# Fitting a nanobody to a ciliate sterol carrier protein

An exposed phenylalanine and two methionines, bordered by amides, hydroxyls and lysines, pose a chemical problem: how can a binder cover the oily groups without stranding their polar neighbours away from water? This site belongs to a putative sterol carrier protein 2 from Ciliophora, and the binder is a 121-residue nanobody. Every structure and binding outcome here is computed, and none is measured.

Target sequence: MALKSEKLFEQMTPFLAEKGKDLVTKIKAVYHFQVMKTKGGEVTTWTIDLKNGNGKVVKGAEGTPDCTFILLDDDVIALANRTLNPQQAFMNGKMKIKGNMSAATKFTPDLLPIMPKL

Starting nanobody: EVQLVESGGGLVQPGGSLTLSCAASGSGFSILGMAWYRQAPGKKRELVAGIYIDGYPFYMDSVKGRFTISRDNAKNSVYLQMNSLRAEDTAVYYCTALVKDLETDEELHYWGQGTLVTVSS

Predicted structure:
């Protein structure tokens, strides 16, 4: 059962090919996204490495993250299309943040590819 | 358990300033973030500004440049300095805290009772 957010994470690879070096220089952090379709359901983890090289995105848990975001698949989509504010998501408990909070604040929704019809 | 006490609301003319305060008390938790929400008559409660545990502030677009949030860790308090107030800022302002229960590791959300801010000529 494929998550809606899979397209967004896959689209980050070509985005990082263009912007990754600059992002690594500015951010210097490894992120995990733990995404599930429903609360308590199967967790799909994505690794976004903006600490090493020119950055990369892979499916799975690679390395030790500086920060982990935990949220539902529908909320990932809502963040990417700007119908959900990330600060509201955090304060409402829709997005849990574990790890380095300074690293978390550097990861903005602009890093999630905006689809023409999100 | 966490208790949040707001103060500083009142009546002010457009263009004026107010400082809201919120003190958090209690034990058995760590604060992940604190924020101010507001609710105008007939409208939904909306986020205004907040501050993460590391001191990093954030603001909604409607208040950027006019409001400043700050924290006093020694007093477990946050302050919202509201400048250049407009009639549309009239609302009950609620302090909120997102906390982690140290025993259960669960995230919990607490609200204060609210303090009224009225901006009127």
């Amino acid at each position: 059962m494929a998550l809606k957010s899979e397209k967004l994470f896959e689209q980050m690879t070509p985005f990082l090919a263009e912007k990754g070096k600059d992002l690594v220089t500015k951010i210097k952090a490894v992120y995990h996204f733990q995404v599930m379709k429903t609360k308590g359901g199967e967790v799909t983890t994505w690794t976004i490495d903006l600490k090493n090289g020119n950055g990369k995105v892979v499916k799975g848990a690679e390395g030790t993250p500086d920060c982990t975001f935990i949220l539902l698949d529908d909320d990932v989509i809502a963040l990417a299309n700007r119908t959900l504010n990330p600060q509201q998501a955090f304060m409402n408990g829709k997005m849990k943040i574990k790890g380095n909070m300074s690293a978390a604040t550097k990861f903005t929704p602009d890093l999630l590819p905006i689809m023409p019809k999100l | 358990e966490v208790q949040l006490v707001e103060s500083g609301g009142g009546l002010v003319q457009p263009g004026g300033s107010l400082t809201l305060s919120c003190a958090a008390s209690g034990s058995g938790f760590s604060i992940l973030g604190m924020a101010w929400y507001r609710q105008a008559p007939g409208k939904k409660r909306e986020l205004v500004a907040g501050i993460y545990i590391d001191g990093y502030p954030f603001y909604m677009d409607s208040v950027k440049g006019r409001f400043t949030i700050s924290r006093d860790n020694a007093k477990n308090s946050v302050y919202l300095q509201m400048n250049s107030l407009r009639a549309e800022d009239t609302a009950v302002y609620y302090c909120t805290a997102l906390v982690k229960d140290l025993e259960t590791d669960e995230e919990l959300h607490y609200w204060g009772q609210g303090t009224l801010v009225t901006v009127s000529s």

Each step edits the template, meaning the best design so far. Residues belong to the nanobody unless marked as the target's, and numbering is sequential along each chain, not by an antibody scheme.

1. Q: In CDR2, F58 rests against target Q87 and M91. What does F58Y do? A: The modelled interaction gets weaker, and no reliable pose emerges. The added hydroxyl may lack room or a polar partner.

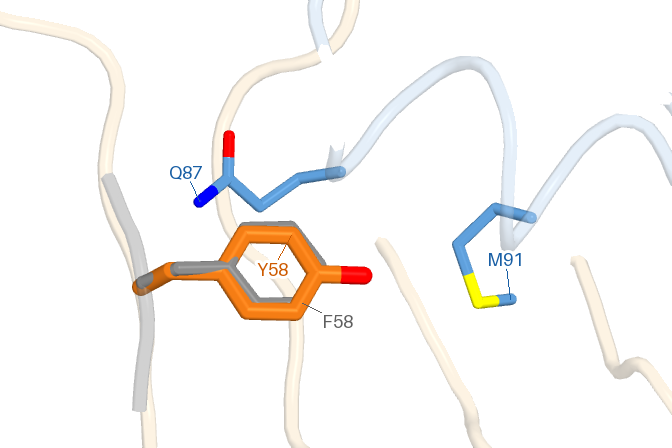
F58Y is shown beside target Q87 and M91, with the old side chain gray, the new one orange and target residues blue. In every panel, a dashed line is a polar contact in that particular model; the discussion ignores those that don't recur across predictions.

2. Q: F58L replaces that same ring, while L98R changes a CDR3 leucine touching target F90. How does the pair fare? A: It is far inferior by the score, with no dependable placement. Losing the ring or bringing charge to an oily patch could each be responsible.

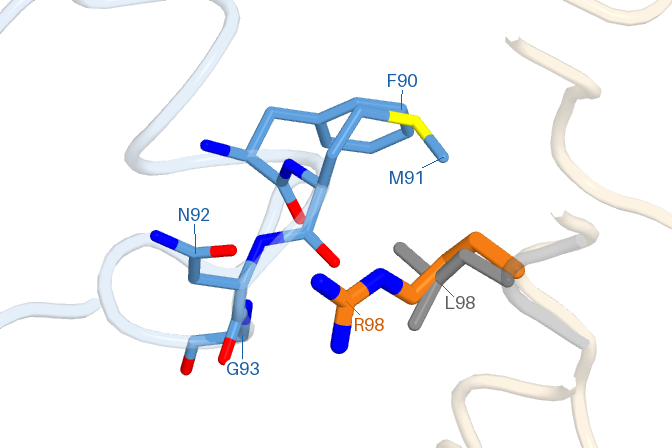
L98R is laid onto the template's pose near target F90, M91 and N92.

3. Q: A35 in CDR1 sits against target M91, which H109 in CDR3 only grazes. What follows from A35G with H109Y? A: The nanobody is predicted to bind much more weakly, and its position is uncertain. Glycine may leave a gap, or tyrosine may crowd the interface.

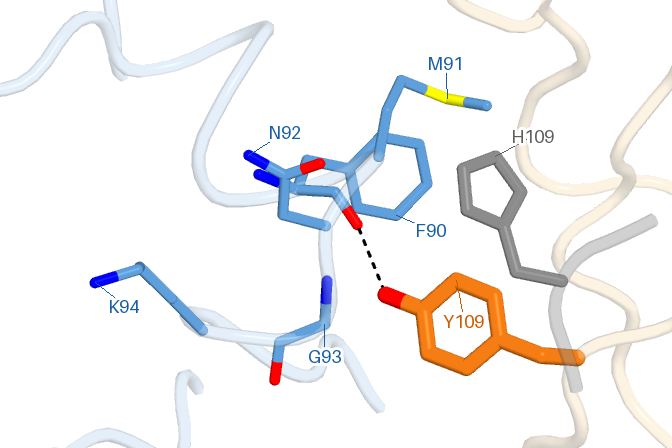
H109Y appears with target F90, M91 and N92.

4. Q: K100 in CDR3 has no consistent target partner. Does K100R matter? A: The score is essentially unchanged, so the template keeps lysine. Arginine also finds no lasting contact, which probably explains the tie.

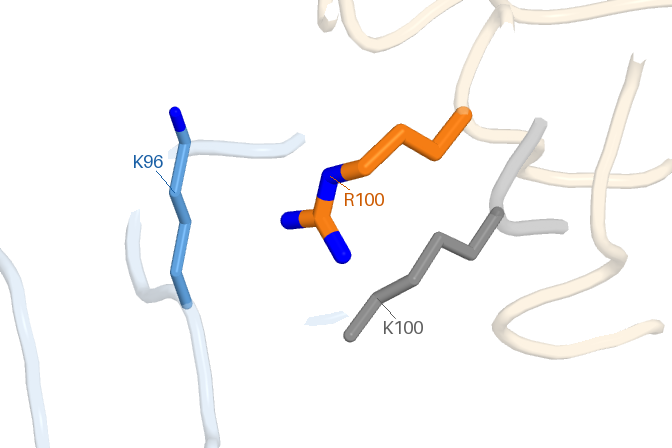
K100R is drawn with target K96.

5. Q: Y56 in CDR2 leans on target T105. What happens with Y56F? A: Predicted binding holds level, and the template stays as it is. Phenylalanine keeps the contact, suggesting that the hydroxyl contributes little.

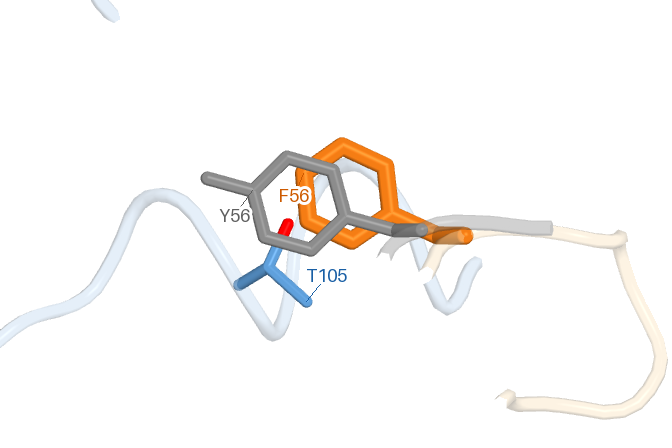
Y56F is shown beside target T105.

6. Q: Y52 in CDR2 lies against target F90, M101 and T105, and L98 also meets target F90. What do Y52R and L98D do together? A: They are predicted to destabilize the complex severely, leaving no trustworthy pose. Burying charges against nonpolar groups is probably costly, though neither edit is isolated.

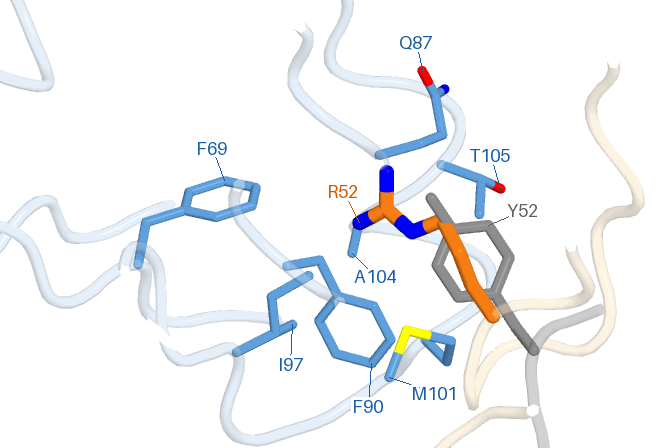
Y52R is overlaid on the template's pose near target F90, M101 and T105.

7. Q: How does F58L fare alone, replacing the ring beside target Q87 and M91? A: The modelled interaction gets much weaker, with no clear binding geometry. Leucine is still hydrophobic, so the ring's size or flatness probably matters. This edit could account for step 2, leaving the effect of L98R unknown.

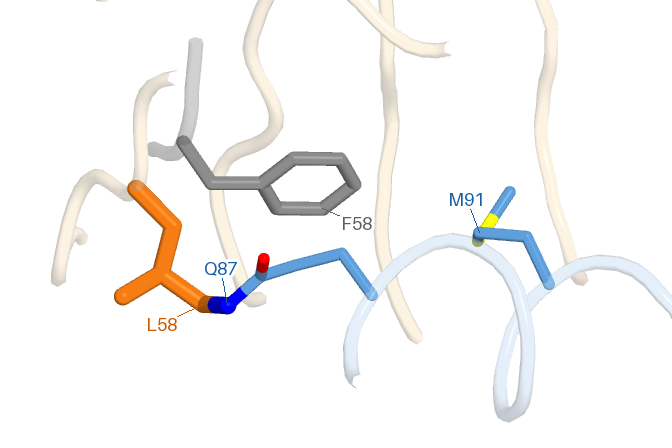
F58L appears with target Q87 and M91.

8. Q: A35P puts proline where alanine meets target M91. What is the result? A: The variant is far inferior by the score and cannot be placed reliably. Proline lacks a backbone NH and may distort the strand supporting this contact.

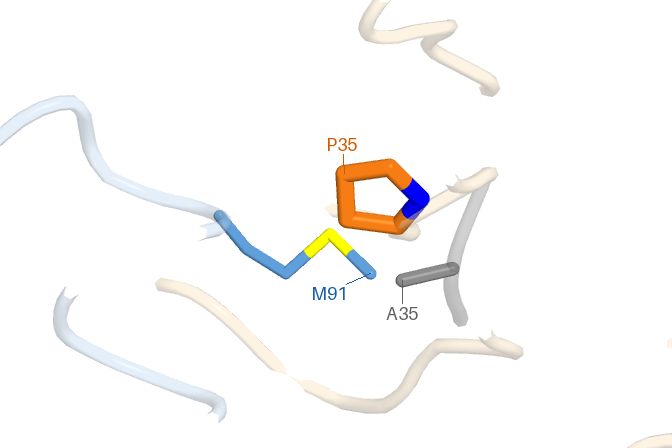
A35P is drawn beside target M91.

9. Q: F58I exchanges the ring on target Q87 and M91 for a branched chain. How does it compare? A: It is predicted to bind much more weakly, and the pose is unresolved. Taken with tyrosine and leucine, this suggests that the position needs a plain aromatic ring.

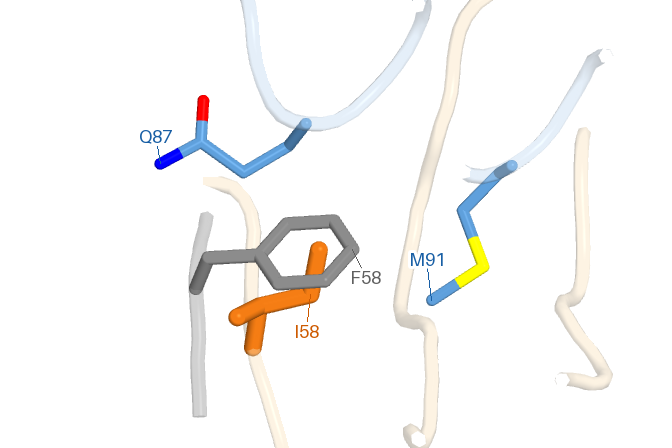
F58I is shown with target Q87 and M91.

10. Q: D54 in CDR2 touches target M101 and hydrogen-bonds to the backbone of target S102. What does D54L do? A: It is predicted to destabilize the complex greatly, and no convincing pose remains. Leucine's side chain cannot accept a hydrogen bond, so it may leave a target polar group unsatisfied.

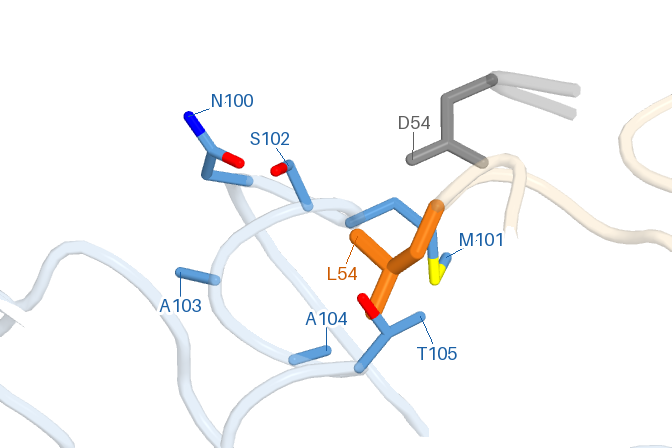
D54L is laid onto the template's pose near target M101, S102 and T105.

11. Q: Next door, I53 makes no regular contact with the target. What comes of I53S? A: The modelled interaction gets much stronger, and I53S enters the template. Serine merely brushes target M101, too little to explain the gain. Removing a bulky side chain may let CDR2 settle more favorably.

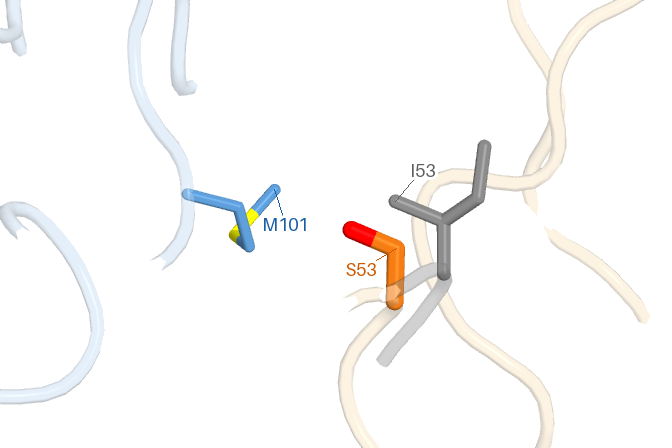
I53S appears beside target M101.

12. Q: S53 skims target M101, while D54 lies against it and now hydrogen-bonds to target T105. What about S53G with D54N? A: The score is about even, so neither edit is kept. G53 has no persistent contact, and N54 still touches target M101 without the hydrogen bond. That bond may be dispensable if the residue stays small and polar.

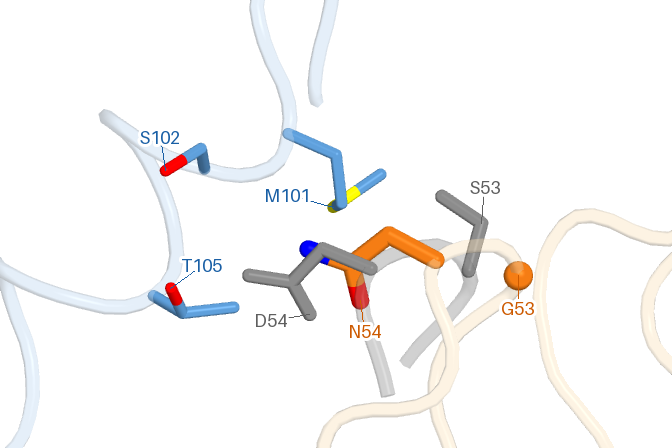
S53G and D54N are drawn with target M101, S102 and T105.

13. Q: L32 in CDR1 lightly contacts target F90 and M101, and A35 meets target M91. How do L32M and A35F fare? A: The pair is far inferior by the score, with no credible pose. A ring may overfill alanine's space, although methionine could also contribute.

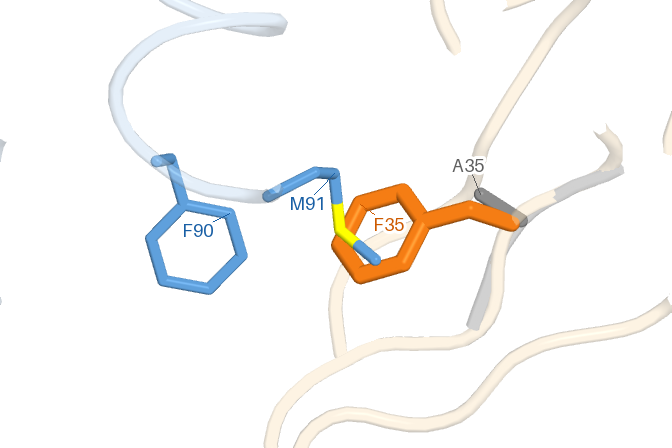
A35F is overlaid on the template's pose beside target F90 and M91.

14. Q: L32V shortens the leucine that grazes target F90 and M101. What changes? A: The design is predicted to bind more weakly. Valine nevertheless makes firmer contact with target F90, so the contacts do not explain the loss.

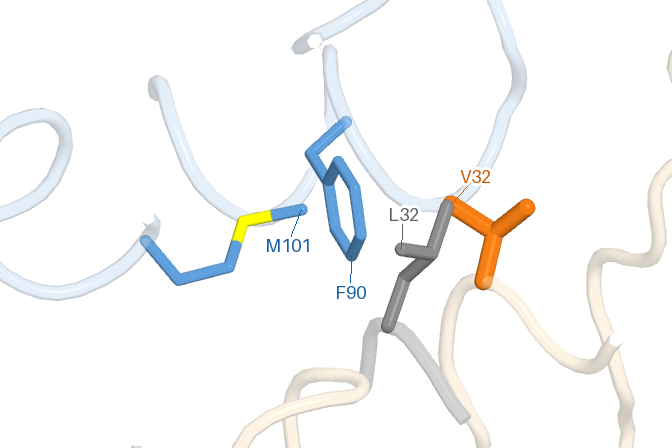
L32V is shown with target F90 and M101.

15. Q: L32W enlarges that same leucine, and D54L replaces the aspartate contacting target M101 and T105. What is their joint effect? A: The modelled interaction gets far weaker, and the arrangement is uncertain. D54L was damaging alone in step 10, so this says little about tryptophan.

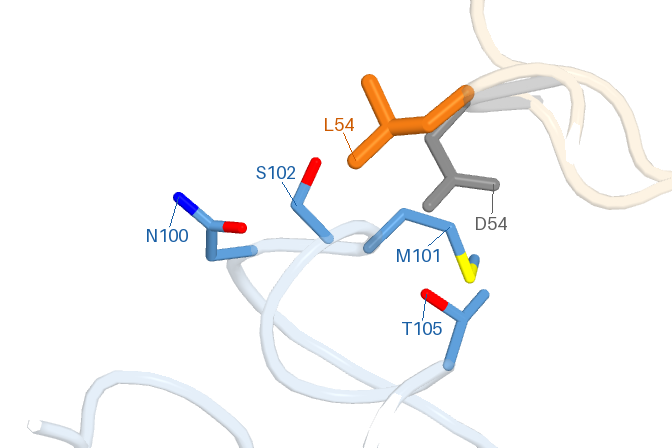
D54L is superimposed on the template's pose near target M101, S102 and T105.

16. Q: Y56 rests on target T105, and K100 still lacks a steady partner. What happens when Y56F and K100R come together? A: They are predicted to stabilize the complex, and both join the template. F56 touches target T105 and K117, while R100 lies along target K98 and hydrogen-bonds to the backbone of target I97. L32 also settles against target F90, and L98 against target M91. Each edit was neutral before I53S, so the gain may depend on their pairing, on S53, or on both.

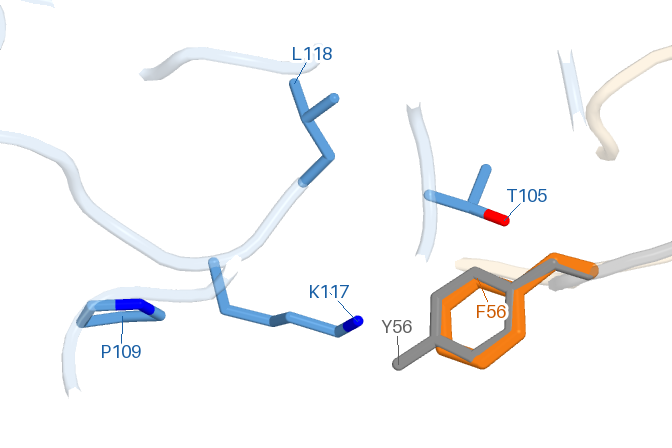
Y56F appears with target T105, P109, K117 and L118.

17. Q: G33 in CDR1 makes glancing contact with target F90 and M91. What does G33A bring? A: Predicted binding is much the same, and glycine stays. Alanine's contacts are equally faint. In the framework, Y37 gains a hydrogen bond to target N92, M60 meets target Q88, and L47 trades target Q87 for target M91, apparently without net benefit.

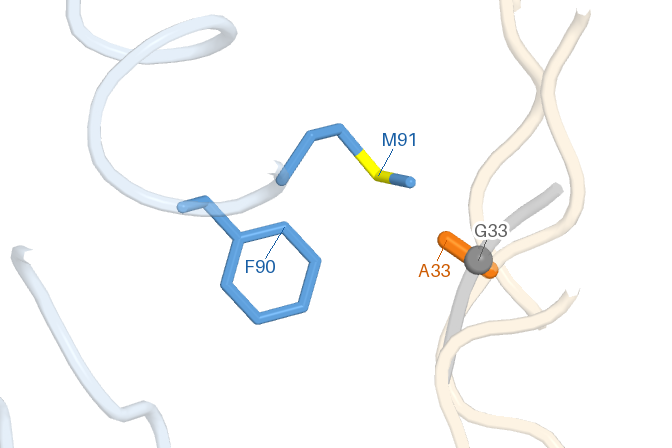
G33A is drawn beside target F90 and M91.

18. Q: Y52 now contacts target F90, M101, T105 and L118. How does Y52F compare? A: It is far inferior by the score. Phenylalanine keeps most of these neighbours, losing target L118 and gaining target Q87. The hydroxyl may help position the ring, but no hydrogen bond to the target is seen, and the contacts hardly explain so large a drop.

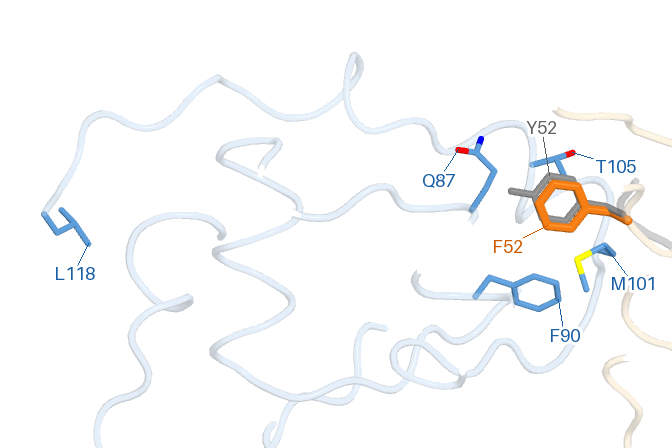
Y52F is shown among target Q87, F90, M101, T105 and L118.

19. Q: L98 presses against target F90 and M91. What does L98V do? A: The nanobody is predicted to bind more tightly, and the edit is kept. Valine retains both contacts, while Y37 reaches target M91 and E107 hydrogen-bonds to the backbone of target I97. The shorter side chain may let the surrounding surfaces draw closer.

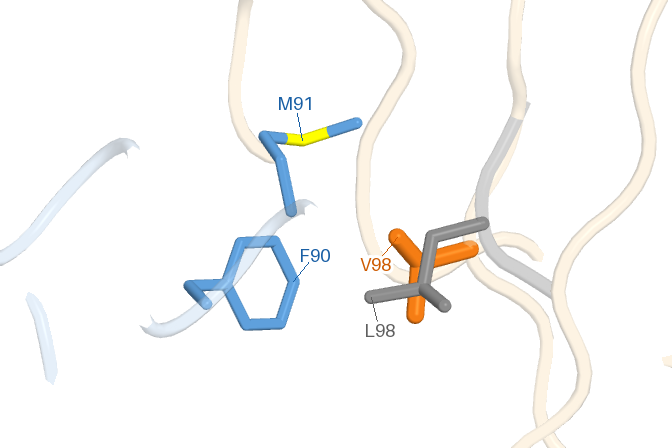
L98V appears beside target F90 and M91.

The best design overall carries I53S, Y56F, L98V and K100R. It is far superior to the start by the score, and its interface is predicted with confidence.

Final nanobody: EVQLVESGGGLVQPGGSLTLSCAASGSGFSILGMAWYRQAPGKKRELVAGIYSDGFPFYMDSVKGRFTISRDNAKNSVYLQMNSLRAEDTAVYYCTAVVRDLETDEELHYWGQGTLVTVSS

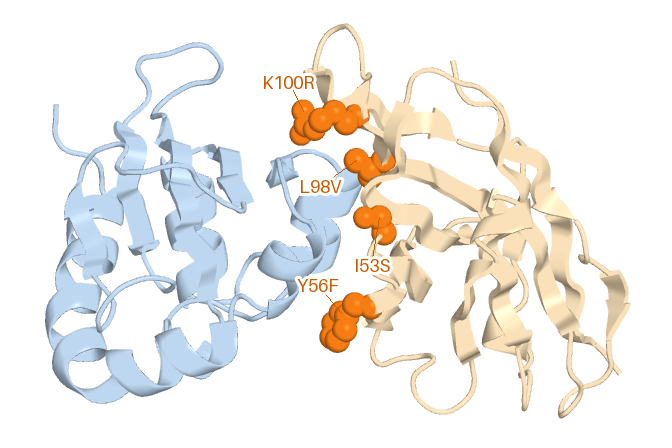
The final complex is shown with the target pale blue, the nanobody pale orange and the side chains that differ from the start as orange spheres.

What does this target want from a binder? The predictions favor a closely fitted nonpolar surface around target F90 and M91, built from L32, A35, Y37, Y52, F58 and V98. The rings are specific: position 58 favors phenylalanine over tyrosine, leucine or isoleucine, whereas position 52 favors tyrosine over phenylalanine. Valine is preferred to leucine at 98, and the reverse holds at 32.

Around that core, the predictions favor a small residue at 53, a small polar one at 54 near target S102 and T105, and phenylalanine at 56 in company with arginine at 100. CDR3 supplies a polar rim: R100 and E107 hydrogen-bond to the backbone of target I97, H109 does so to the backbone of target M91, and D105 forms a salt bridge with target K98.

The predictions argue against isoleucine at 53, leucine at 54 and proline at 35. Charges at 52 or 98, and glycine or phenylalanine at 35, also look unfavorable, though that evidence comes only from paired edits.